# Side-chain edits in a minibinder against a RelE family toxin

The binder covered a mostly helical surface on a RelE family toxin from Bacillota. Two target helices and their short connecting loop presented a strip of aliphatic side chains, bordered by charged and polar groups, including an arginine from a neighbouring strand. All structures and outcomes here were computed, and none was tested experimentally.

Target sequence: MKYQVIRTDTADALIREIVLYIAENFGNSVALKKLEELEKAILSLGDNPYIGTTPKYNILKRQGYLVLILEKDIVFYKINEEKKIVTIYAVVDYRQDYLSIIQGL

Starting binder sequence: LEQEFKSLNLSPAQKARVDRYYEIFLEKAAPVLVEEAAKAGLDAASVTFTETEYLLFKLYLADKVKAGAILSDADIERIARKQVRHIIAEQ

In silico complex, binder last:
Amino acid sequence: MKYQVIRTDTADALIREIVLYIAENFGNSVALKKLEELEKAILSLGDNPYIGTTPKYNILKRQGYLVLILEKDIVFYKINEEKKIVTIYAVVDYRQDYLSIIQGL
Amino acid sequence: LEQEFKSLNLSPAQKARVDRYYEIFLEKAAPVLVEEAAKAGLDAASVTFTETEYLLFKLYLADKVKAGAILSDADIERIARKQVRHIIAEQ
């Protein structure tokens, strides 16, 4: 049975920032391919949300976060097993200093 | 792209400014595309923005407006030329 995948406003804003950075520096075609890759990876969590791993920061692990590690990004999410919902809380480029982003979660 | 637009939470005044900048972009993009395609030896009719690419440009302008940017016609033309050049390089 598939899980419903939803995104928080913070996740939407972070995806916007990634996509617009790429659009400005490499062009719209490259940016749209990146958006498609992120969307595909995020939706795949609906098929099996347990393909992620635990985050390296203990505070996030204690709060129940999982991470899906991609080539250049990390997706932070939680699973609500009772409702069969996966909620995406953040998407970050792991080359950035993303500590302030995850502290605001 | 709708979710990314909604995440900006633009005011009505900001939305109006985005619409005005987008109209200027549309006016500038056509002649810029013809000019840059000719320089590259390409038929201008073969080089186009898709509908989704136009919407991504509008999102870019919206992001600049949310950040408080004031864009001149020349600023918008420069943006259009950069994006046209990206498309041509992909040919």
């Amino acid at each position: 049975m598939k899980y419903q995948v939803i995104r928080t406003d913070t996740a939407d804003a972070l995806i916007r920032e990634i996509v617009l950075y790429i659009a400005e520096n490499f062009g719209n075609s490259v940016a749209l391919k990146k958006l498609e890759e992120l969307e595909k990876a995020i939706l795949s969590l609906g098929d099996n949300p347990y393909i992620g791993t635990t985050p390296k920061y203990n505070i996030l692990k204690r709060q129940g976060y999982l991470v899906l590690i991609l080539e250049k990004d990390i997706v932070f999410y939680k699973i609500n097993e009772e409702k069969k919902i996966v909620t995406i809380y953040a998407v970050v480029d792991y080359r950035q200093d993303y500590l302030s982003i995850i502290q605001g979660l | 792209l709708e979710q990314e637009f909604k995440s900006l939470n633009l005011s009505p005044a900001q939305k109006a400014r985005v619409d005005r900048y987008y109209e200027i972009f549309l006016e500038k993009a056509a002649p810029v595309l013809v000019e840059e395609a000719a320089k590259a030896g390409l038929d201008a009719a073969s080089v186009t923005f898709t509908e989704t690419e136009y919407l991504l440009f509008k999102l870019y302008l919206a992001d600049k407006v949310k950040a408080g940017a004031i864009l001149s016609d020349a600023d918008i033309e420069r943006i259009a030329r950069k994006q046209v050049r990206h498309i041509i390089a992909e040919q």

The target's hydrophobic strip comprised Ile15, Val19, Leu20, Leu32 and Leu35. Binder helix 1 lay near target Arg7, Asp12 and Arg16, helix 3 crossed the strip, and helix 4 reached the target stretch from Ala23 to Ser29. Each design was compared with the parent sequence, meaning the best one so far.

## 1. Lys64Arg

Lys64Arg, in binder helix 3, left predicted affinity about the same. The lysine only grazed target Glu24, and the arginine made no lasting contact. Exchanging positive side chains at this peripheral site apparently mattered little, and the parent sequence stayed.

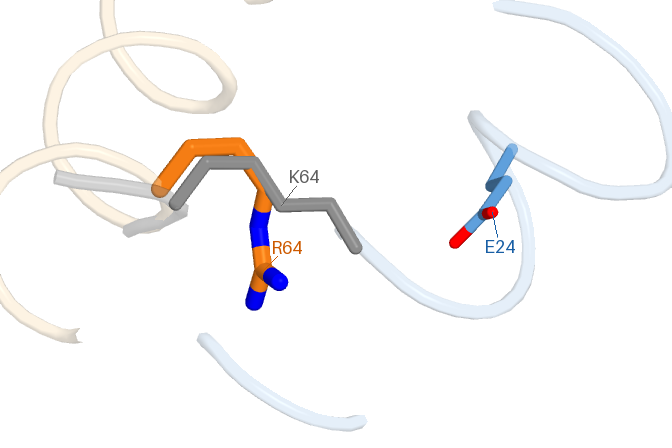
Lys64Arg near target Glu24, with the old side chain in gray, the new one in orange and target residues in blue. Here and below, any dashes link polar atoms that lie close in one sampled model; the discussion ignores those that don't recur across predictions.

## 2. Glu4Leu

With Glu4Leu in helix 1, the modelled interaction got stronger. Glutamate had formed a salt bridge with target Arg7 and rested against Ile15 and Arg16, but it also sat near the negative Glu39. Leucine packed against target Asp12, Ile15, Arg16 and Leu35, with a backbone hydrogen bond to Arg16.

Better hydrophobic contact and relief from charge repulsion probably outweighed losing the salt bridge and some helix 4 hydrogen bonds. Leu4 was carried forward.

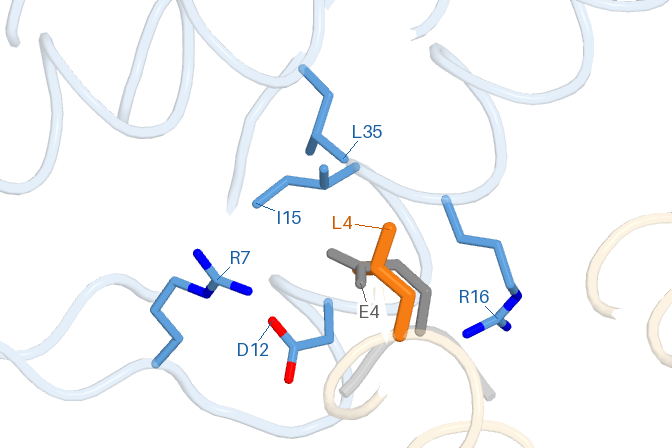
Glu4Leu among target Arg7, Asp12, Ile15, Arg16 and Leu35.

## 3. Ser7His and Phe57His

Combining Ser7His in helix 1 with Phe57His in helix 3 lowered predicted affinity. Binder position 7 traded its hydrogen bond to target Arg16 for bonds to Asp9 and Asp12, while position 57 went from packing against target Asn28 to hydrogen bonding with it. Losing the Arg16 bond may have hurt, but either edit could have been responsible, and neither was kept.

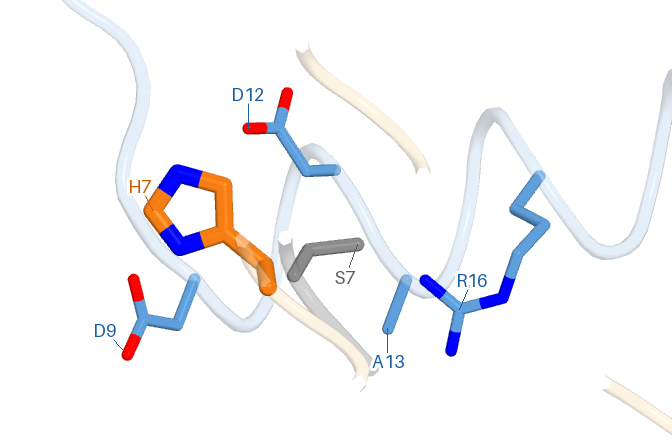
Ser7His beside target Asp9, Asp12, Ala13 and Arg16.

## 4. Leu1Phe

Leu1Phe, at the binder's N-terminus, was expected to reduce affinity. Leucine had only brushed target Leu32 and Leu35, and the phenylalanine variant could not be placed reliably. With no dependable new contacts, the cause remained unclear. Leu1 stayed.

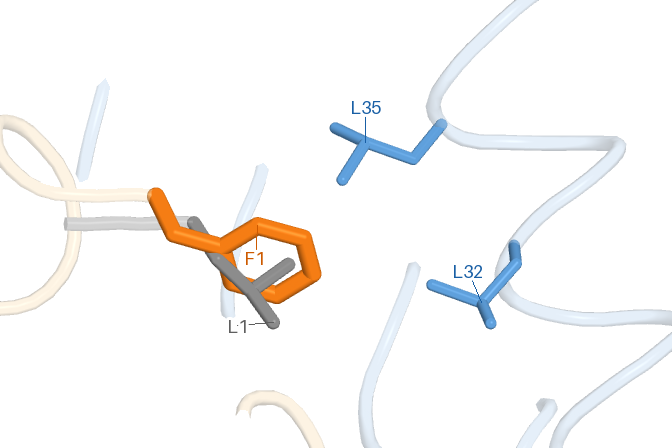
Leu1Phe near target Leu32 and Leu35.

## 5. Glu53Lys

The modelled interaction was essentially unchanged by Glu53Lys in helix 3. Glutamate had rested against target Asn28. Lysine kept that contact, added a backbone hydrogen bond to it, and both touched and hydrogen bonded to target Ser29. Polar bonds like these compete with water, which may explain why they brought no gain. The edit was not adopted.

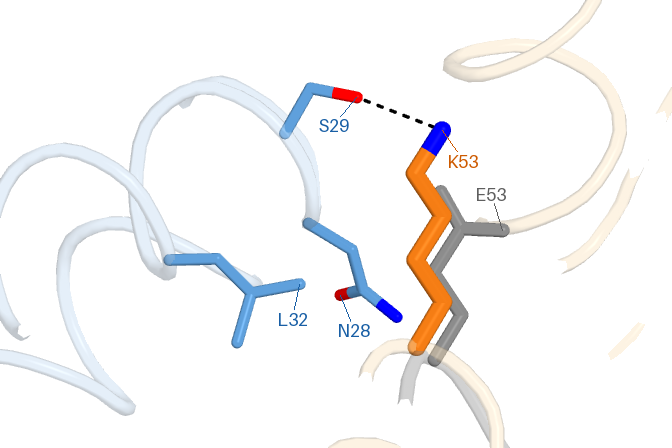
Glu53Lys with target Asn28, Ser29 and Leu32.

## 6. Leu56His

Predicted affinity was far lower after Leu56His in helix 3. Leucine had sat centrally in the interface against target Asn28 and Leu32, whereas the histidine variant had no trustworthy bound arrangement. A polar ring was probably a poor match for the hydrophobic strip, and leucine was retained.

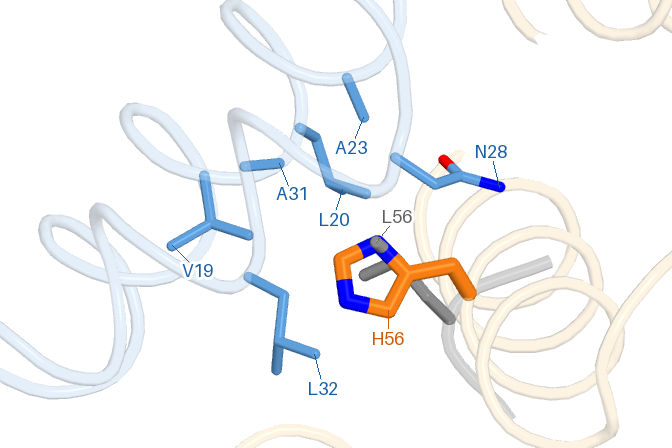
Leu56His among target Val19, Leu20, Ala23, Asn28, Ala31 and Leu32.

## 7. Leu4Glu and Ser7Tyr

Together, Leu4Glu and Ser7Tyr made the modelled interaction much weaker and were discarded. They removed the leucine that contacted target Ile15 and Leu35 and the serine that bonded to target Arg16, and the binder's placement became uncertain. Design 2 had already shown glutamate to be less favorable at position 4. The bulky tyrosine may have added to the penalty, though it was not tested alone.

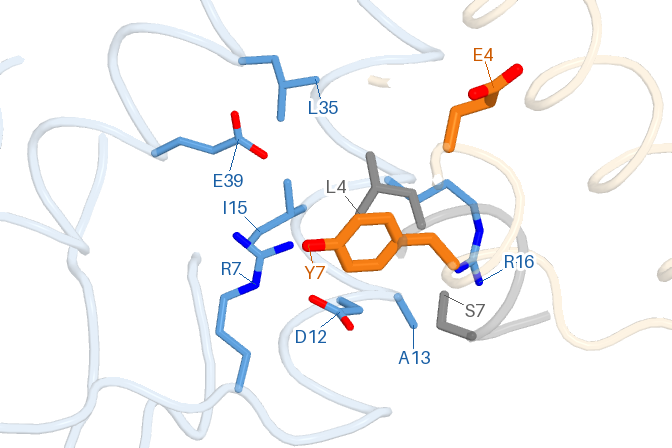
Leu4Glu and Ser7Tyr, overlaid on the parent's pose, with target Arg7, Asp12, Ile15, Arg16, Leu35 and Glu39.

## 8. Gln3Trp

Gln3Trp in helix 1 made little difference to predicted affinity. Glutamine's hydrogen bond to target Arg7 gave way to broad packing over Arg7, Asp12, Ile15, Leu35 and Glu39, plus a hydrogen bond to Glu39. Meanwhile, binder Leu4 lost contact with target Asp12 and Ile15. Tryptophan seemed to take over surface that its neighbour already covered, and the parent sequence stood.

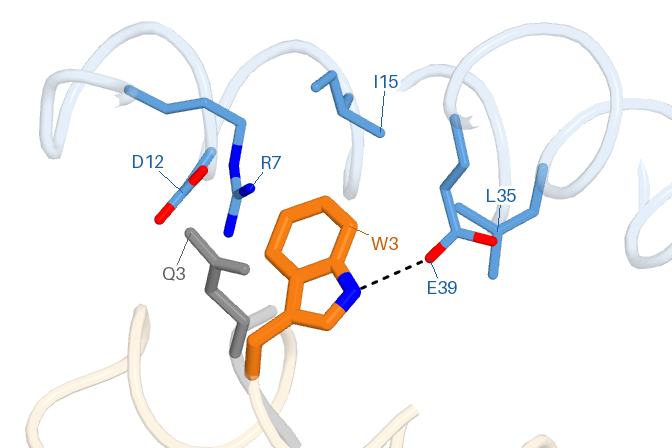
Gln3Trp with target Arg7, Asp12, Ile15, Leu35 and Glu39.

## 9. Phe57Ser

Phe57Ser in helix 3 was expected to enhance affinity greatly. Where phenylalanine had leaned on target Asn28, serine hydrogen bonded to it. Binder Gln83 also gained bonds to that asparagine's side chain and backbone, and binder Leu56 reached target Val19.

A small polar residue probably let helices 3 and 4 settle around Asn28. The larger histidine in design 3 had also bonded to Asn28, but without these neighbouring gains. Ser57 joined the parent sequence.

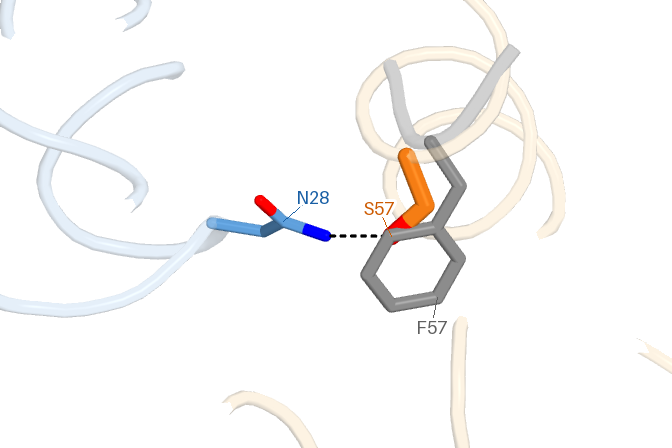
Phe57Ser beside target Asn28.

## 10. Leu56Tyr and Lys82Asn

Predicted affinity held roughly steady with Leu56Tyr in helix 3 and Lys82Asn in helix 4. Tyrosine kept leucine's contacts and extended to target Ala31 and Leu35. Asparagine replaced a salt bridge to target Glu24 with a hydrogen bond to its backbone. The edits may have offset each other, or both may have been neutral. Neither was carried forward.

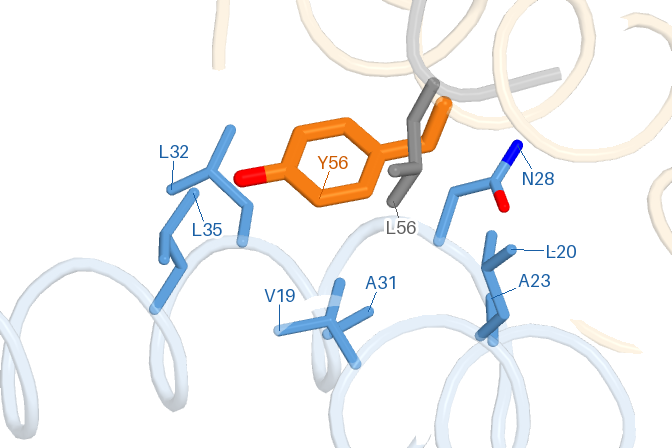
Leu56Tyr among target Val19, Asn28, Ala31, Leu32 and Leu35.

## 11. Thr52Trp and Leu59Met

The helix 3 pair Thr52Trp and Leu59Met sharply weakened the modelled interaction and was dropped. Position 52 still touched target Leu32, and position 59 still touched target Arg16 and Leu20, although binder Leu4 lost its packing against Arg16. Tryptophan's bulk or methionine's flexibility could have been costly, but the contacts did not explain so large a loss.

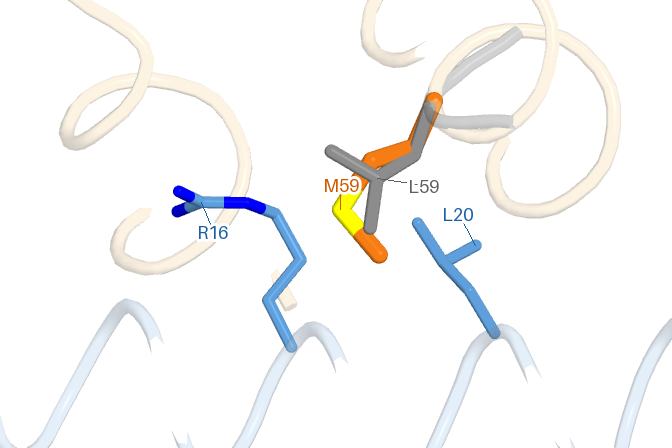
Leu59Met next to target Arg16 and Leu20.

## 12. Gln83Lys

Gln83Lys in helix 4 gave much lower predicted affinity. Lysine still bonded to the side chain of target Asn28, but lost glutamine's hydrogen bonds to the backbone of Ala23 and Asn28. An amide can both donate and accept hydrogen bonds, whereas lysine's amine only donates, which likely made it a poor substitute. Gln83 remained.

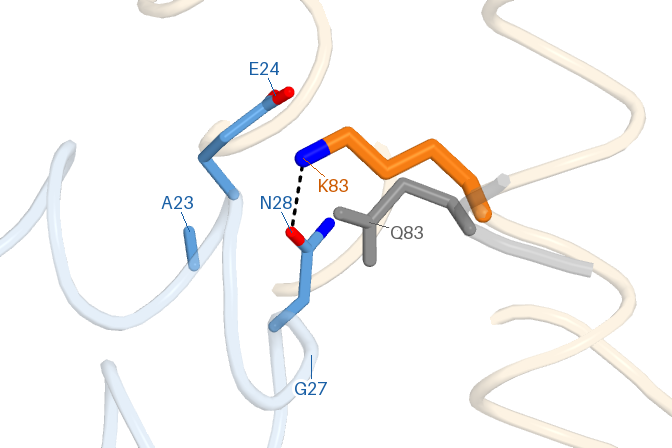
Gln83Lys with target Ala23, Glu24, Gly27 and Asn28.

## 13. Thr52Ala and Ile87Lys

Predicted affinity was higher with Thr52Ala in helix 3 and Ile87Lys in helix 4. Alanine touched target Leu32 as threonine had, and neither residue at position 87 made steady target contact. Elsewhere, binder Gln3, Glu53 and Glu90 gained contacts with target Asp12, Leu32 and Ser29, respectively. The smaller alanine might have allowed a closer fit, but the edits' contributions could not be separated. Both entered the parent sequence.

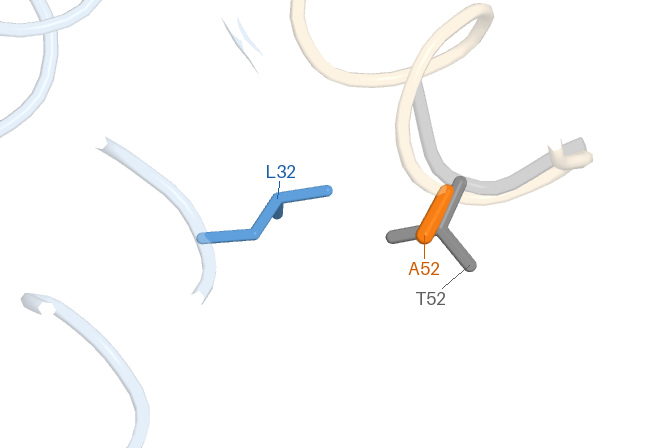
Thr52Ala beside target Leu32.

## 14. Leu56Pro and Ser57Glu

Leu56Pro with Ser57Glu was expected to reduce affinity severely. Proline lost leucine's contacts with target Val19 and Ala23, and glutamate merely skimmed target Asn28, where serine had made a hydrogen bond. Proline may also have distorted helix 3, since it lacks the backbone NH used in helical bonding. Either edit could have dominated, and both were rejected.

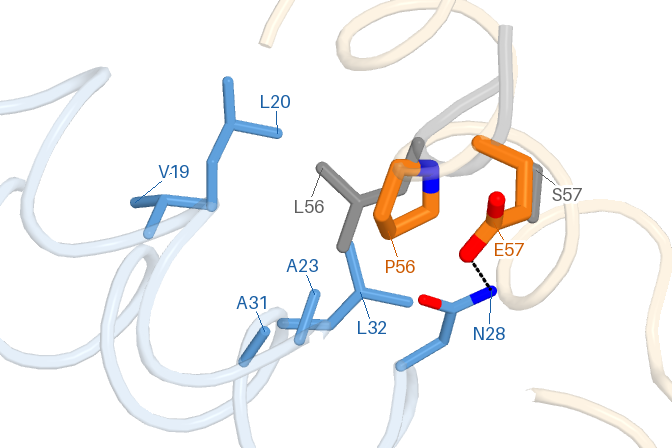
Leu56Pro and Ser57Glu among target Val19, Ala23, Asn28 and Leu32.

## 15. Gln83Trp

The modelled interaction got weaker with Gln83Trp. Tryptophan lay against target Asn28 but made none of glutamine's hydrogen bonds to Ala23 or Asn28. As in design 12, the site appeared to depend on glutamine's bonds to the target backbone, so the parent sequence was unchanged.

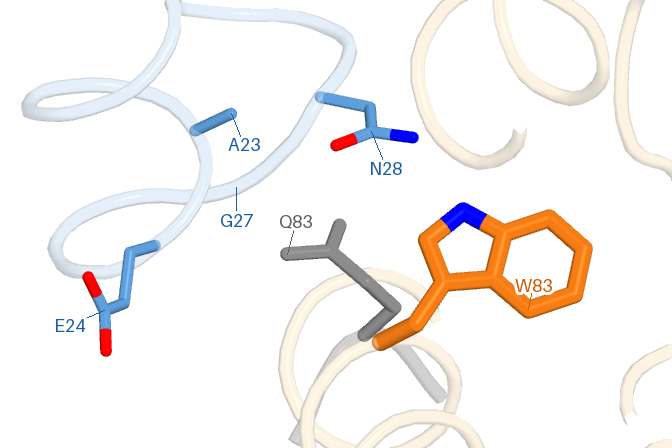
Gln83Trp with target Ala23, Glu24, Gly27 and Asn28.

## 16. Gln3Glu

After Gln3Glu, predicted affinity was about level with the parent's. The hydrogen bond to target Arg7 became a salt bridge, but the new carboxylate also lay near target Asp12 and Glu39. Attraction and repulsion plausibly cancelled, and Gln3 was kept.

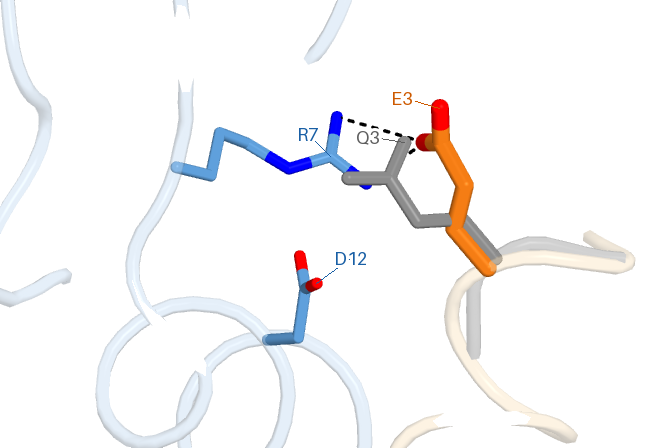
Gln3Glu near target Arg7 and Asp12.

## 17. Glu53Arg

Glu53Arg made predicted affinity far lower and was not retained. Arginine gained a hydrogen bond to target Ser29 but lost contact with Leu32. Binder Leu56 also lost target Ala23, and binder Gln83 lost its bond to the target Asn28 side chain.

Lysine had been tolerated here in an earlier parent, so positive charge alone was an incomplete explanation. The larger guanidinium group, or the altered fit of the newer parent, may have made the difference.

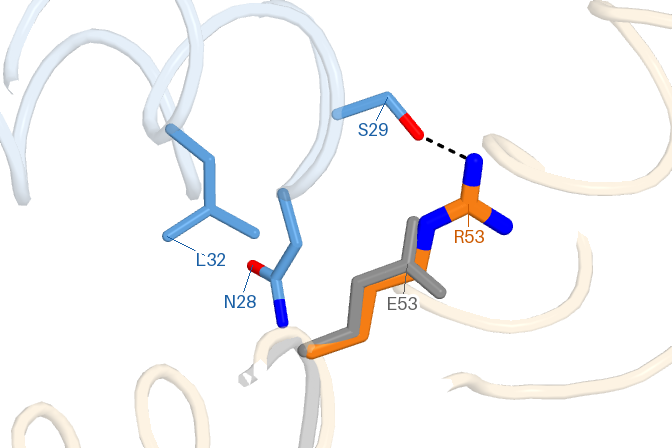
Glu53Arg with target Asn28, Ser29 and Leu32.

## The best design and what this target wants

Design 13 was the best overall. It carried Glu4Leu, Thr52Ala, Phe57Ser and Ile87Lys, with a confidently modelled interface and far higher predicted affinity than the start.

Final binder sequence: LEQLFKSLNLSPAQKARVDRYYEIFLEKAAPVLVEEAAKAGLDAASVTFTEAEYLLSKLYLADKVKAGAILSDADIERIARKQVRHKIAEQ

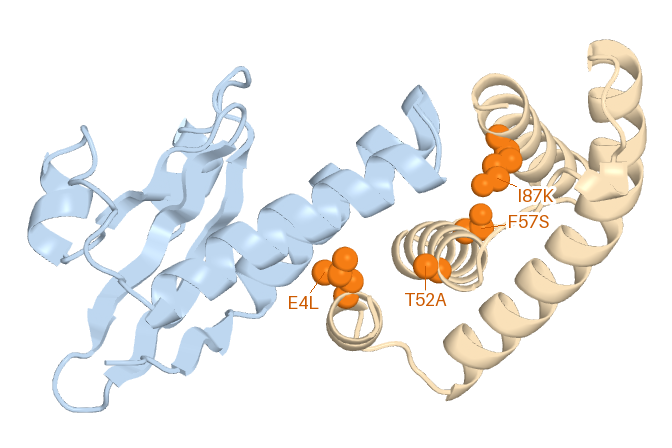
The final complex, with the target in pale blue, the binder in pale orange and side chains that differ from the start as orange spheres.

Along the target's hydrophobic strip, the predictions favored leucine at binder positions 4 and 56, with tyrosine at 56 tolerated in one paired edit. Around target Asn28 they favored well-placed hydrogen bonds, from a small serine at binder position 57 and a glutamine at 83 that reached the target backbone. Alanine at 52 and lysine at 87 were favored as a pair.

In the final model, binder Ser7, Leu8, Leu59 and Asp63 surrounded target Arg16, while binder Tyr60 and Lys82 engaged target Glu24, although no design isolated their contributions.

The predictions argued against glutamate at binder position 4, histidine at 56, phenylalanine at 1 or 57, arginine at 53, and lysine or tryptophan at 83. Large rings at 7, tryptophan at 52 and proline at 56 were disfavored too, but only tested alongside other edits. Extra contacts at positions 3 and 53 brought no predicted benefit, so each new contact was best judged together with what its neighbours gained or lost.